# Reading a Nanobody Interface on a Streptomyces GAF Protein

The starting design is a 116-residue nanobody set against a GAF domain-containing protein from Streptomyces.

Target: MNTGRLLLLPDDPEAPERERRLAARGLGAAPVPALDAHAARLAAGAGAPFAGVNFVHTDHQYLAGLHPPGVPAAARRVARAHGFSPYVVVRRKALVLDDVLDYPRFSPNEAVDFSGIRAYLGAPLTDHDGFVLGTLWAAAREPRDWGREALALVKTLAAEVAPLVRGTAGA

Starting nanobody: EVQLQASGGGLVQAGGSLRLSCAASRSVIRYLNVGWYRQAPGKQRELVASIAVDGVTTYPDSVKGRFAISRDNAENTVYLQMNSLKPEDTAVYYCNTLNAFFRDFWGQGTQVTVSS

Structure prediction before any mutation:
Amino acid sequence: MNTGRLLLLPDDPEAPERERRLAARGLGAAPVPALDAHAARLAAGAGAPFAGVNFVHTDHQYLAGLHPPGVPAAARRVARAHGFSPYVVVRRKALVLDDVLDYPRFSPNEAVDFSGIRAYLGAPLTDHDGFVLGTLWAAAREPRDWGREALALVKTLAAEVAPLVRGTAGA
Amino acid sequence: EVQLQASGGGLVQAGGSLRLSCAASRSVIRYLNVGWYRQAPGKQRELVASIAVDGVTTYPDSVKGRFAISRDNAENTVYLQMNSLKPEDTAVYYCNTLNAFFRDFWGQGTQVTVSS
Repeated sequence: MNTGRLLLLPDDPEAPERERRLAARGLGAAPVPALDAHAARLAAGAGAPFAGVNFVHTDHQYLAGLHPPGVPAAARRVARAHGFSPYVVVRRKALVLDDVLDYPRFSPNEAVDFSGIRAYLGAPLTDHDGFVLGTLWAAAREPRDWGREALALVKTLAAEVAPLVRGTAGA
Repeated sequence: EVQLQASGGGLVQAGGSLRLSCAASRSVIRYLNVGWYRQAPGKQRELVASIAVDGVTTYPDSVKGRFAISRDNAENTVYLQMNSLKPEDTAVYYCNTLNAFFRDFWGQGTQVTVSS
């Protein structure tokens, strides 16, 4: 049963409350152009080919921001176990993986198997009271030395997301 | 790595039907977003159906009501049922995963030819 081991996700007791908050704000069901722009800024600043903003629902993830452009809308819906953002959300801390294959906890993840992802840099997106709704992340198909500057950048840009989406949800 | 293989194409008269199959190389179809695409000579590849991991489907207006995508986890396959086919549906049809990272992995397609 090889696929079962790819789904070793941490417990997420905050998932019901996160779902309520996302719904109340109208978040996590549609692309947000300002968040596409934020992803592009991270990709450029970190030198990464891919970046995104995802909100983590109970049974899936939604890429409300995504770089590069041109990805079909259906691709913005992501399996709950896919990738490393669920770990960022539960840990409430940034995650820096220069090479996913160096980490036995992460190397079986389906993002490696299905998407070829080798490097990940992600930071939590916090609500006004510190509650984590999702992640801002960068990724690549080859190992990367992200470094302190990229980590500082992703944290800075992630902190800007909550104010942006609070205003877009109808102030 | 997961490979998706399209099959079931052929020659059909206008108004006819075909069902295409997209089989995964491993028993993982339930975890994948899957899209059916087509490319006619001289045209860009276009998405004609998608099914998300949670079952949400999408179709462009050009095929809506005529095409239906479905997933069968027991058969490890995604299907594209194409009804009321028109000559403009003639194309090579491809299936692929739908994610932000795998735009360039295209396997062999299956030719669908609709005669008038």

Residues are numbered sequentially along each chain, without an antibody numbering scheme. Every structure and every effect on binding here is computed, and none is measured.

All three binding loops reach the target. In CDR1, R26 forms a salt bridge with target D113, while V28, Y31 and L32 gather around target F114 on the same helix. N33 hydrogen-bonds to the backbone of target R77, a loop residue also met by A52, D54 and V56 of CDR2. In CDR3, F101 nestles among target F50, S115, I117 and W137.

Each candidate is made from the best design so far, the incumbent, and compared with it. Replacements are always in the nanobody.

## 1. D54H

Problem: Does D54H, in CDR2, make the nanobody a weaker binder?

Solution: Yes, it is predicted to be weaker. D54 forms a salt bridge with target R77, whereas histidine only rests against R77 and A74. Nanobody A100 also loses touch with target L66. A mostly neutral ring is probably a poor substitute for a negative charge beside arginine, and the starting design stays.

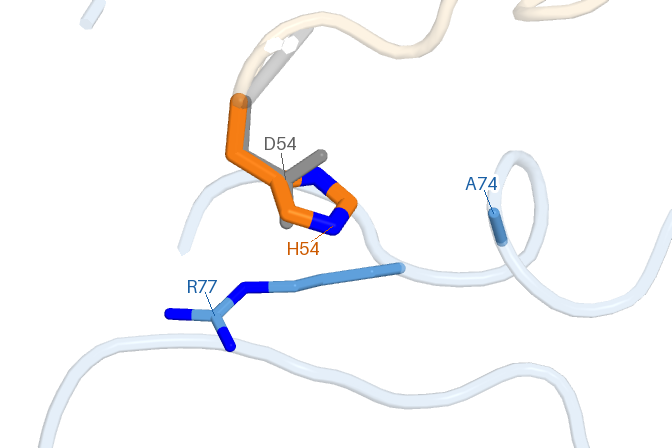
D54H beside target A74 and R77, with the old side chain gray, the new one orange and target residues blue. Only one of the repeated predictions is pictured each time, with dashes for its possible hydrogen bonds; the text counts only contacts that most of the models share.

## 2. V56Q and F101I

Problem: In which direction do V56Q in CDR2 and F101I in CDR3 shift affinity?

Solution: Downward; affinity likely drops. In the incumbent, V56 leans on target R77 and F101 fills the largely hydrophobic pocket by F50 and W137. The candidate has no reliable pose, so its contacts cannot be read. Isoleucine may fill that pocket less well, but either replacement could be responsible.

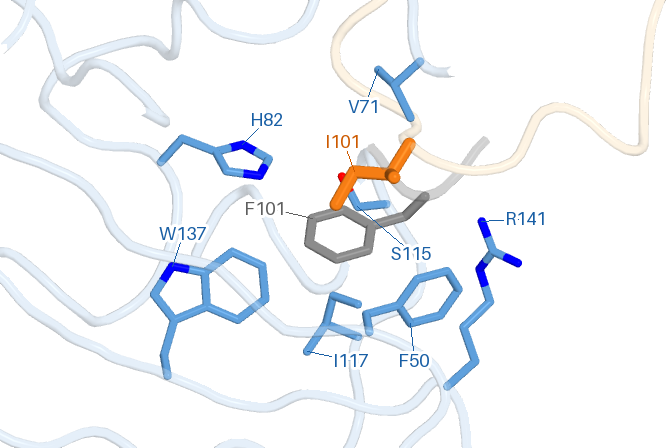
F101I overlaid on the earlier pose, among target F50, S115, I117 and W137.

## 3. Y31Q and L32G

Problem: Would Y31Q with L32G, both in CDR1, be a gain or a loss for binding?

Solution: A predicted loss. Q31 gains a hydrogen bond to target E110 but gives up tyrosine's packing on T3 and F114, and G32 hardly reaches the F114 ring that leucine covered. The bridge from R26 to target D113 also goes. New contacts appear elsewhere, but seemingly do not repay the loss of CDR1 packing.

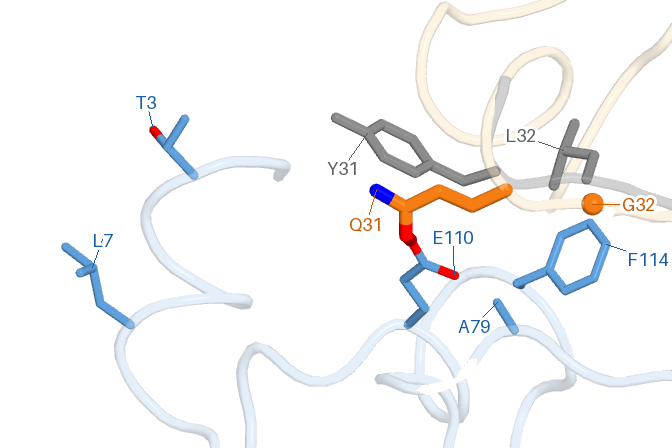
Y31Q and L32G near target T3, E110 and F114.

## 4. Y31L and N99D

Problem: Do Y31L in CDR1 and N99D in CDR3 weaken binding?

Solution: No, they are predicted to strengthen it. L31 lets go of target T3 but stays against F114. Where N99 only grazed the target, D99 hydrogen-bonds to S115, whose hydroxyl suits a carboxylate partner. That bond is a plausible source of the gain, though neither replacement is tested alone. Both are carried forward in the new incumbent.

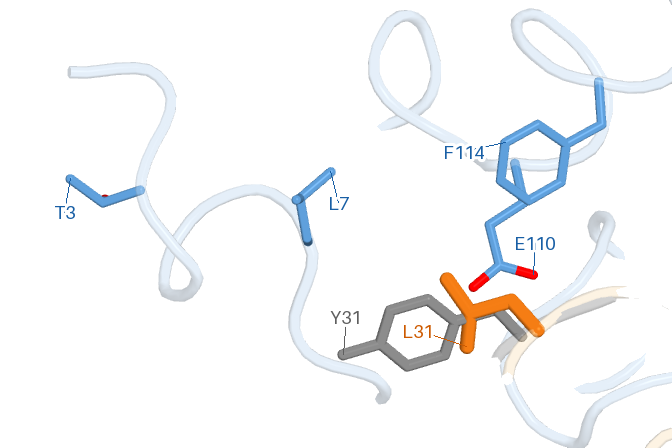
Y31L near target T3, L7, E110 and F114.

## 5. N33K

Problem: Would N33K, in CDR1, likely compromise the nanobody's hold on the target?

Solution: Yes, and the predicted loss is large. In the incumbent, N33 hydrogen-bonds to the backbone of target A74 and R77. With lysine, no dependable pose emerges. A short amide suits such close backbone bonding, while lysine is probably too long and brings positive charge toward an arginine.

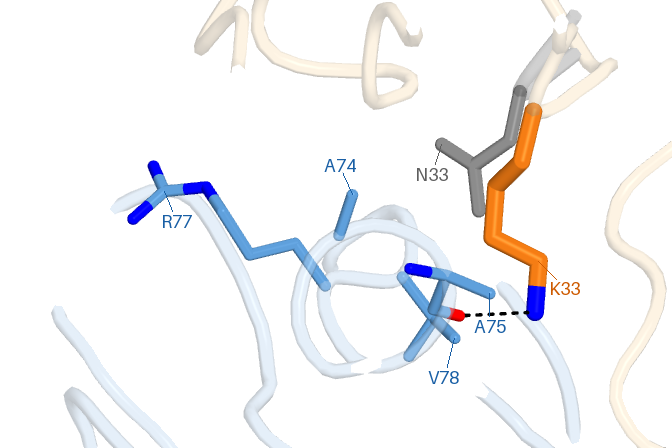
N33K beside target A74, A75, R77 and V78.

## 6. N33T and F101Y

Problem: How do N33T in CDR1 and F101Y in CDR3 affect the favourability of binding?

Solution: It goes down sharply in the prediction. T33 keeps the bond to the backbone of target R77 but loses the one to A74. Y101 retains phenylalanine's contacts, although its hydroxyl may be unwelcome in a greasy pocket. Nanobody D54 also ends up near the like-charged target D59. The blame cannot be divided between the replacements.

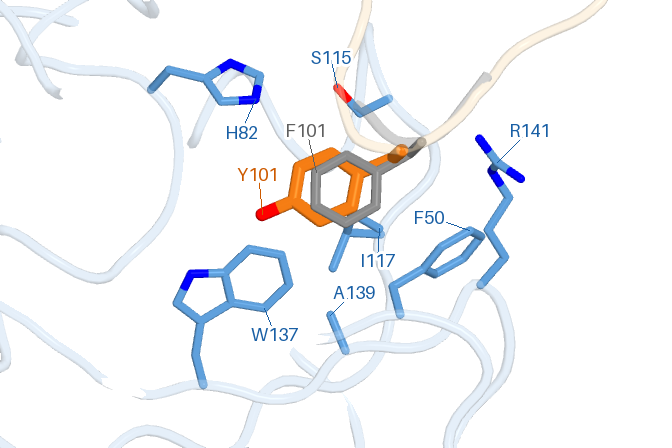
F101Y among target F50, S115, I117 and W137.

## 7. R26Y

Problem: Does R26Y, in CDR1, make the nanobody a weaker binder?

Solution: Yes, a weaker one is expected. Arginine's salt bridge with target D113 disappears, and tyrosine merely brushes T3. Nanobody V28 and L31 also come off target F114, with L31 meeting A79 instead. The charge pair therefore seems to help hold CDR1 against the helix.

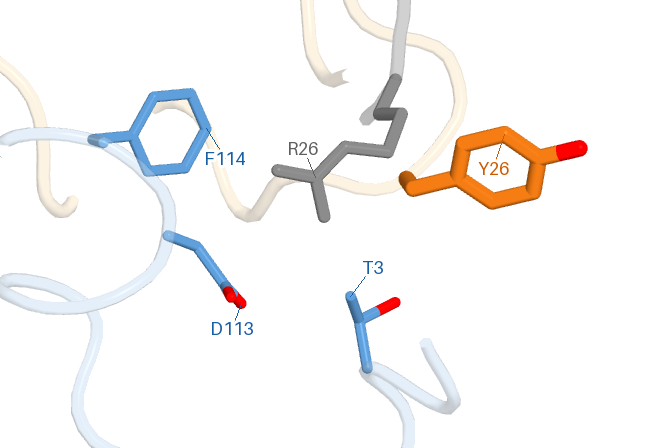
R26Y near target T3, D113 and F114.

## 8. N33T and F102W

Problem: Which way does affinity move with N33T in CDR1 and F102W in CDR3?

Solution: Downward, by a large predicted margin. This time T33 bonds to the backbone of target A74 and loses R77. W102 settles on target P68 and V71, where phenylalanine only skimmed R141, yet the added packing does not rescue the candidate. Threonine again falls short of asparagine's bridging, a suggestive pattern, although N33T is never tested alone.

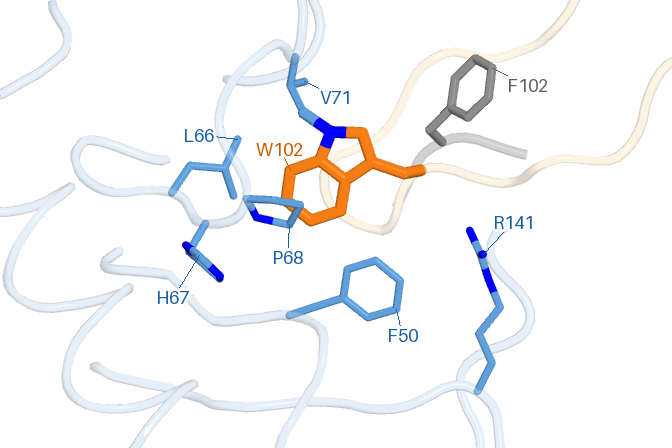
F102W near target P68, V71 and R141.

## 9. N33S and A52V

Problem: Would N33S in CDR1 with A52V in CDR2 be a gain or a loss?

Solution: A large predicted loss. Both original residues meet target R77, N33 through a backbone bond and A52 through packing. The candidate finds no trustworthy pose. Serine may be too short to span A74 and R77, or valine may crowd the arginine.

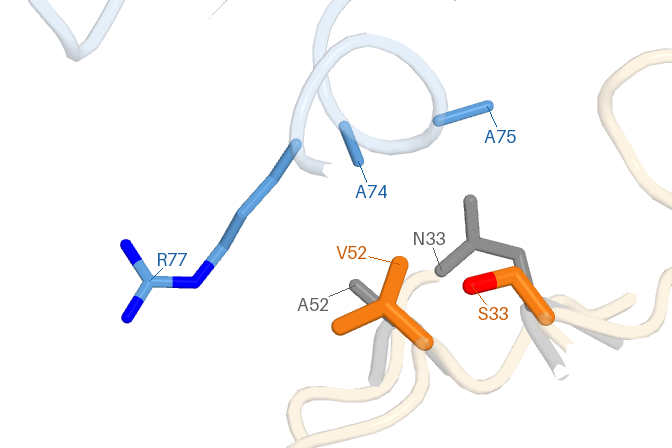
N33S and A52V beside target A74, A75 and R77.

## 10. D54K and D99L

Problem: Do D54K in CDR2 and D99L in CDR3 weaken binding?

Solution: Yes, according to the prediction. K54 puts a positive charge beside target R77 in place of a salt bridge, and L99 trades the S115 hydrogen bond for glancing contacts. The pose shifts: nanobody D104 pairs with target R141, but A52 and V53 lose their packing and N33 its bond to A74. Either lost polar interaction could contribute.

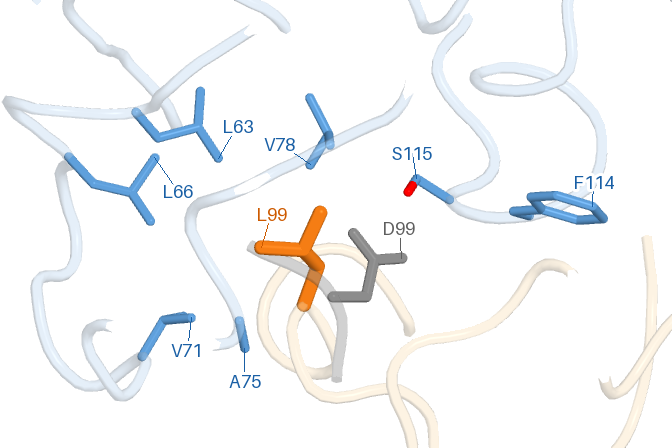
D99L among target L63, V71, V78 and S115.

## 11. D54G and L98E

Problem: Would D54G in CDR2 and L98E in CDR3 likely compromise the hold?

Solution: Yes, probably severely. Glycine removes the side chain that pairs with target R77, and glutamate puts a charge where leucine lay on the nonpolar P72 and A75. Both look costly, but without a credible pose the explanation remains an inference.

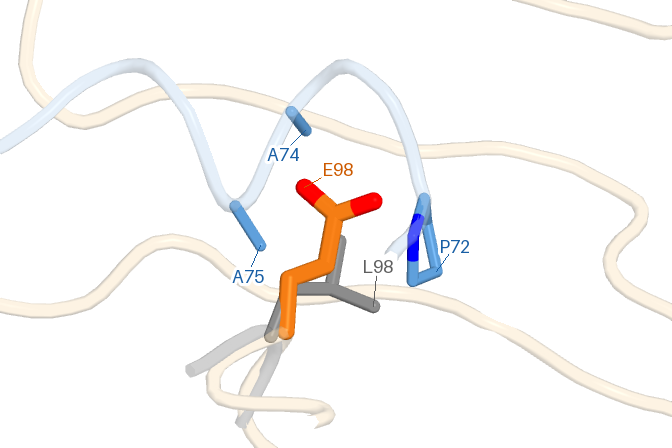
L98E overlaid on the earlier pose, near target P72, A74 and A75.

## 12. L31H

Problem: How does L31H, in CDR1, affect the favourability of binding?

Solution: It is predicted to go up. Leucine offered only packing on target F114. Histidine keeps that and also lies against E110 and hydrogen-bonds to it. A polar ring seems well suited to a spot between an aromatic and an acid. Q31 also reached E110, but in a candidate that lost packing on F114. H31 joins D99 in the new incumbent.

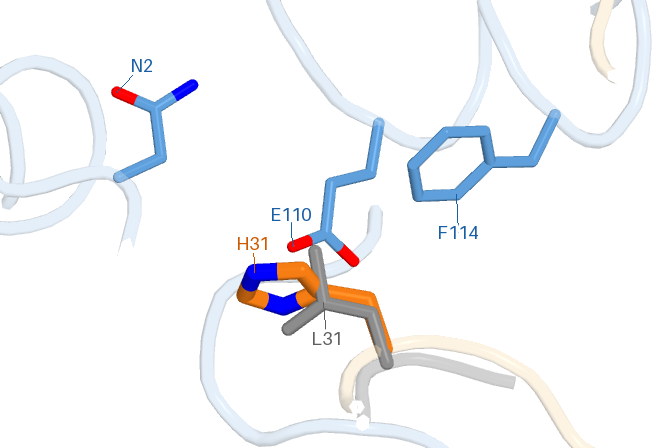
L31H near target N2, E110 and F114.

## 13. R30G

Problem: Does R30G, in CDR1, make the nanobody a weaker binder?

Solution: No, predicted binding is about the same. Neither arginine nor glycine has a lasting contact with the target here, so the side chain appears dispensable. With no clear gain, the incumbent keeps R30.

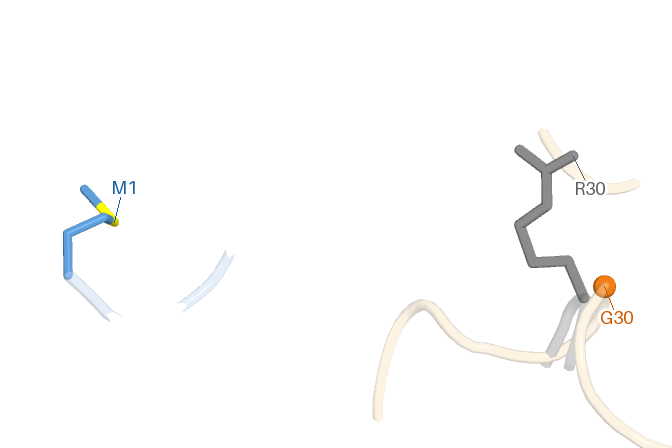
R30G with target M1.

## 14. D54E and F101L

Problem: In which direction do D54E in CDR2 and F101L in CDR3 shift affinity?

Solution: Downward; affinity likely drops a long way. E54 preserves the salt bridge with target R77, but nanobody A52 and V56 no longer pack on that arginine. L101 stays in the pocket but loses target S115, and nanobody F102 leaves target P68. Conservative replacements can keep the chemistry while spoiling the fit, which either may be doing here.

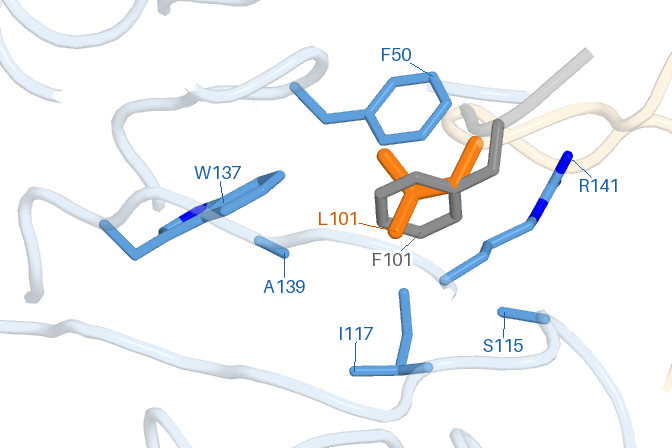
F101L among target F50, S115, I117 and W137.

## 15. L98R and F101V

Problem: Would L98R with F101V, both in CDR3, be a gain or a loss?

Solution: A heavy loss in the prediction, with no convincing pose. Arginine brings charge to the spot where leucine covered target P72, and valine is much smaller than the ring that lay against F50 and W137. Losing hydrophobic fit at either position could account for the result.

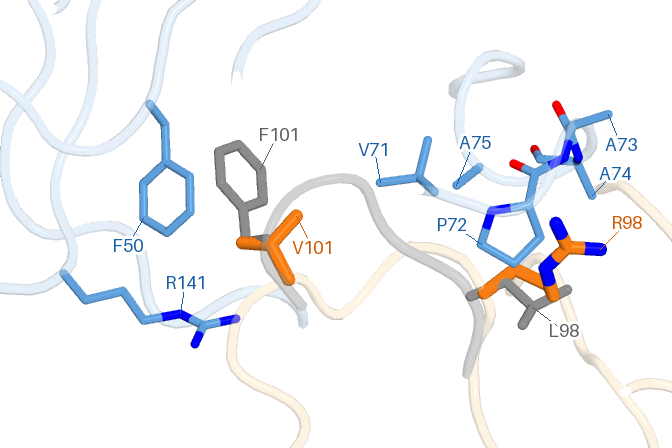
L98R and F101V overlaid on the earlier pose, near target F50, P72, A75 and R141.

## 16. R26H and L32F

Problem: Do R26H and L32F, both in CDR1, weaken binding?

Solution: Yes, the predicted weakening is large. H26 makes no stable contact, forfeiting the bridge to target D113. F32 still meets target F114, but nanobody V28 comes away from it, as it did with R26Y. The missing charge pair is a reasonable suspect, though the bulkier F32 may share the cost.

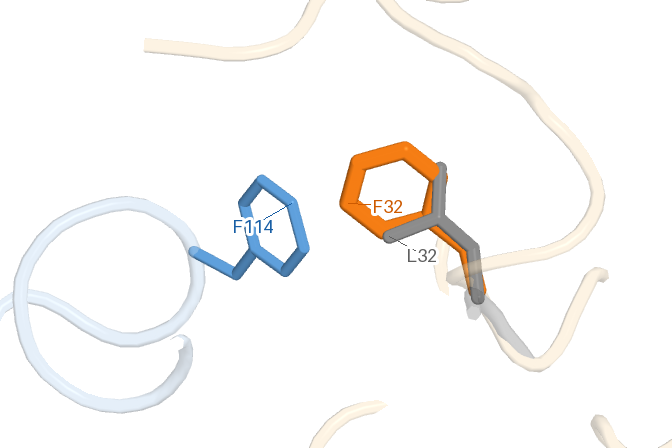
L32F beside target F114.

## 17. A100G

Problem: Would A100G, in CDR3, likely compromise the hold?

Solution: Yes, and by a wide predicted margin. Alanine's methyl group touches target L66, while glycine has no consistent contact, and nanobody F102 slips off target G70. These small losses hardly explain so large an effect. Glycine may also loosen the loop that presents F101.

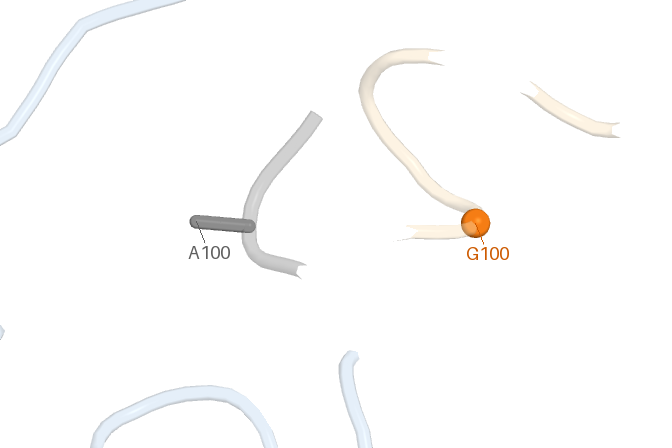
A100G with the old binder overlaid on the new pose and no target residue near enough to draw.

## 18. R30Q and F102M

Problem: How do R30Q in CDR1 and F102M in CDR3 affect the favourability of binding?

Solution: It is expected to go down. Position 30 stays clear of the target with either side chain. In this incumbent, F102 spreads across target P68, G70 and V71, whereas methionine reaches only V71. Since R30G made little difference, the lost ring is the likelier cause, though it is not isolated.

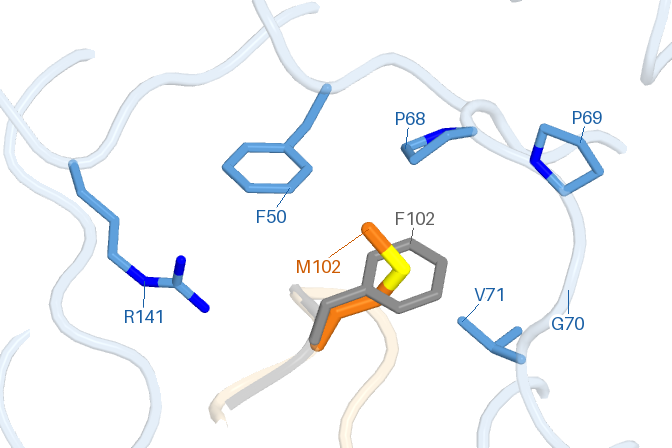
F102M near target P68, G70 and V71.

## What the target wants

The best design is candidate 12, which differs from the start by Y31H and N99D. Its predicted binding is far better than the starting design's, and its modelled interface is moderately confident.

Final nanobody: EVQLQASGGGLVQAGGSLRLSCAASRSVIRHLNVGWYRQAPGKQRELVASIAVDGVTTYPDSVKGRFAISRDNAENTVYLQMNSLKPEDTAVYYCNTLDAFFRDFWGQGTQVTVSS

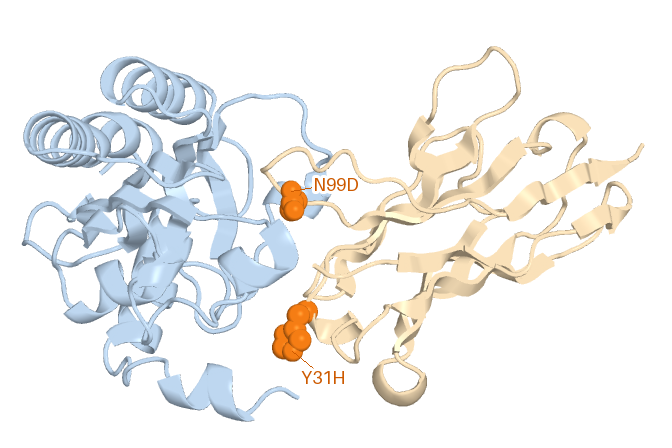
The final complex, with the target pale blue, the nanobody pale orange and the side chains that differ from the start as orange spheres.

Along the target's helix from E110 to S115, the predictions favor hydrophobic cover with polar partners around it. Nanobody V2, V28 and L32 surround target F114, R26 pairs with D113, and D99 bonds to S115. Histidine at 31 serves both E110 and F114.

Around target R77, they favor a short amide at nanobody position 33 for backbone bonding and aspartate at 54 for the salt bridge, with compact A52 and V56 alongside.

In CDR3, they favor leucine at 98 on target P72, alanine at 100 on L66, and phenylalanines at 101 and 102, in the F50 and W137 pocket and on the P68 loop respectively. Support for L98, F101 and F102 comes only from paired replacements and is less certain.

The predictions argue against positive charge near target R77, losing the charge pairs at nanobody positions 26 and 54, and glycine at 100. More tentatively, they disfavor charge at 98 and smaller side chains at 32 and 101. Position 30 appears to have room to vary.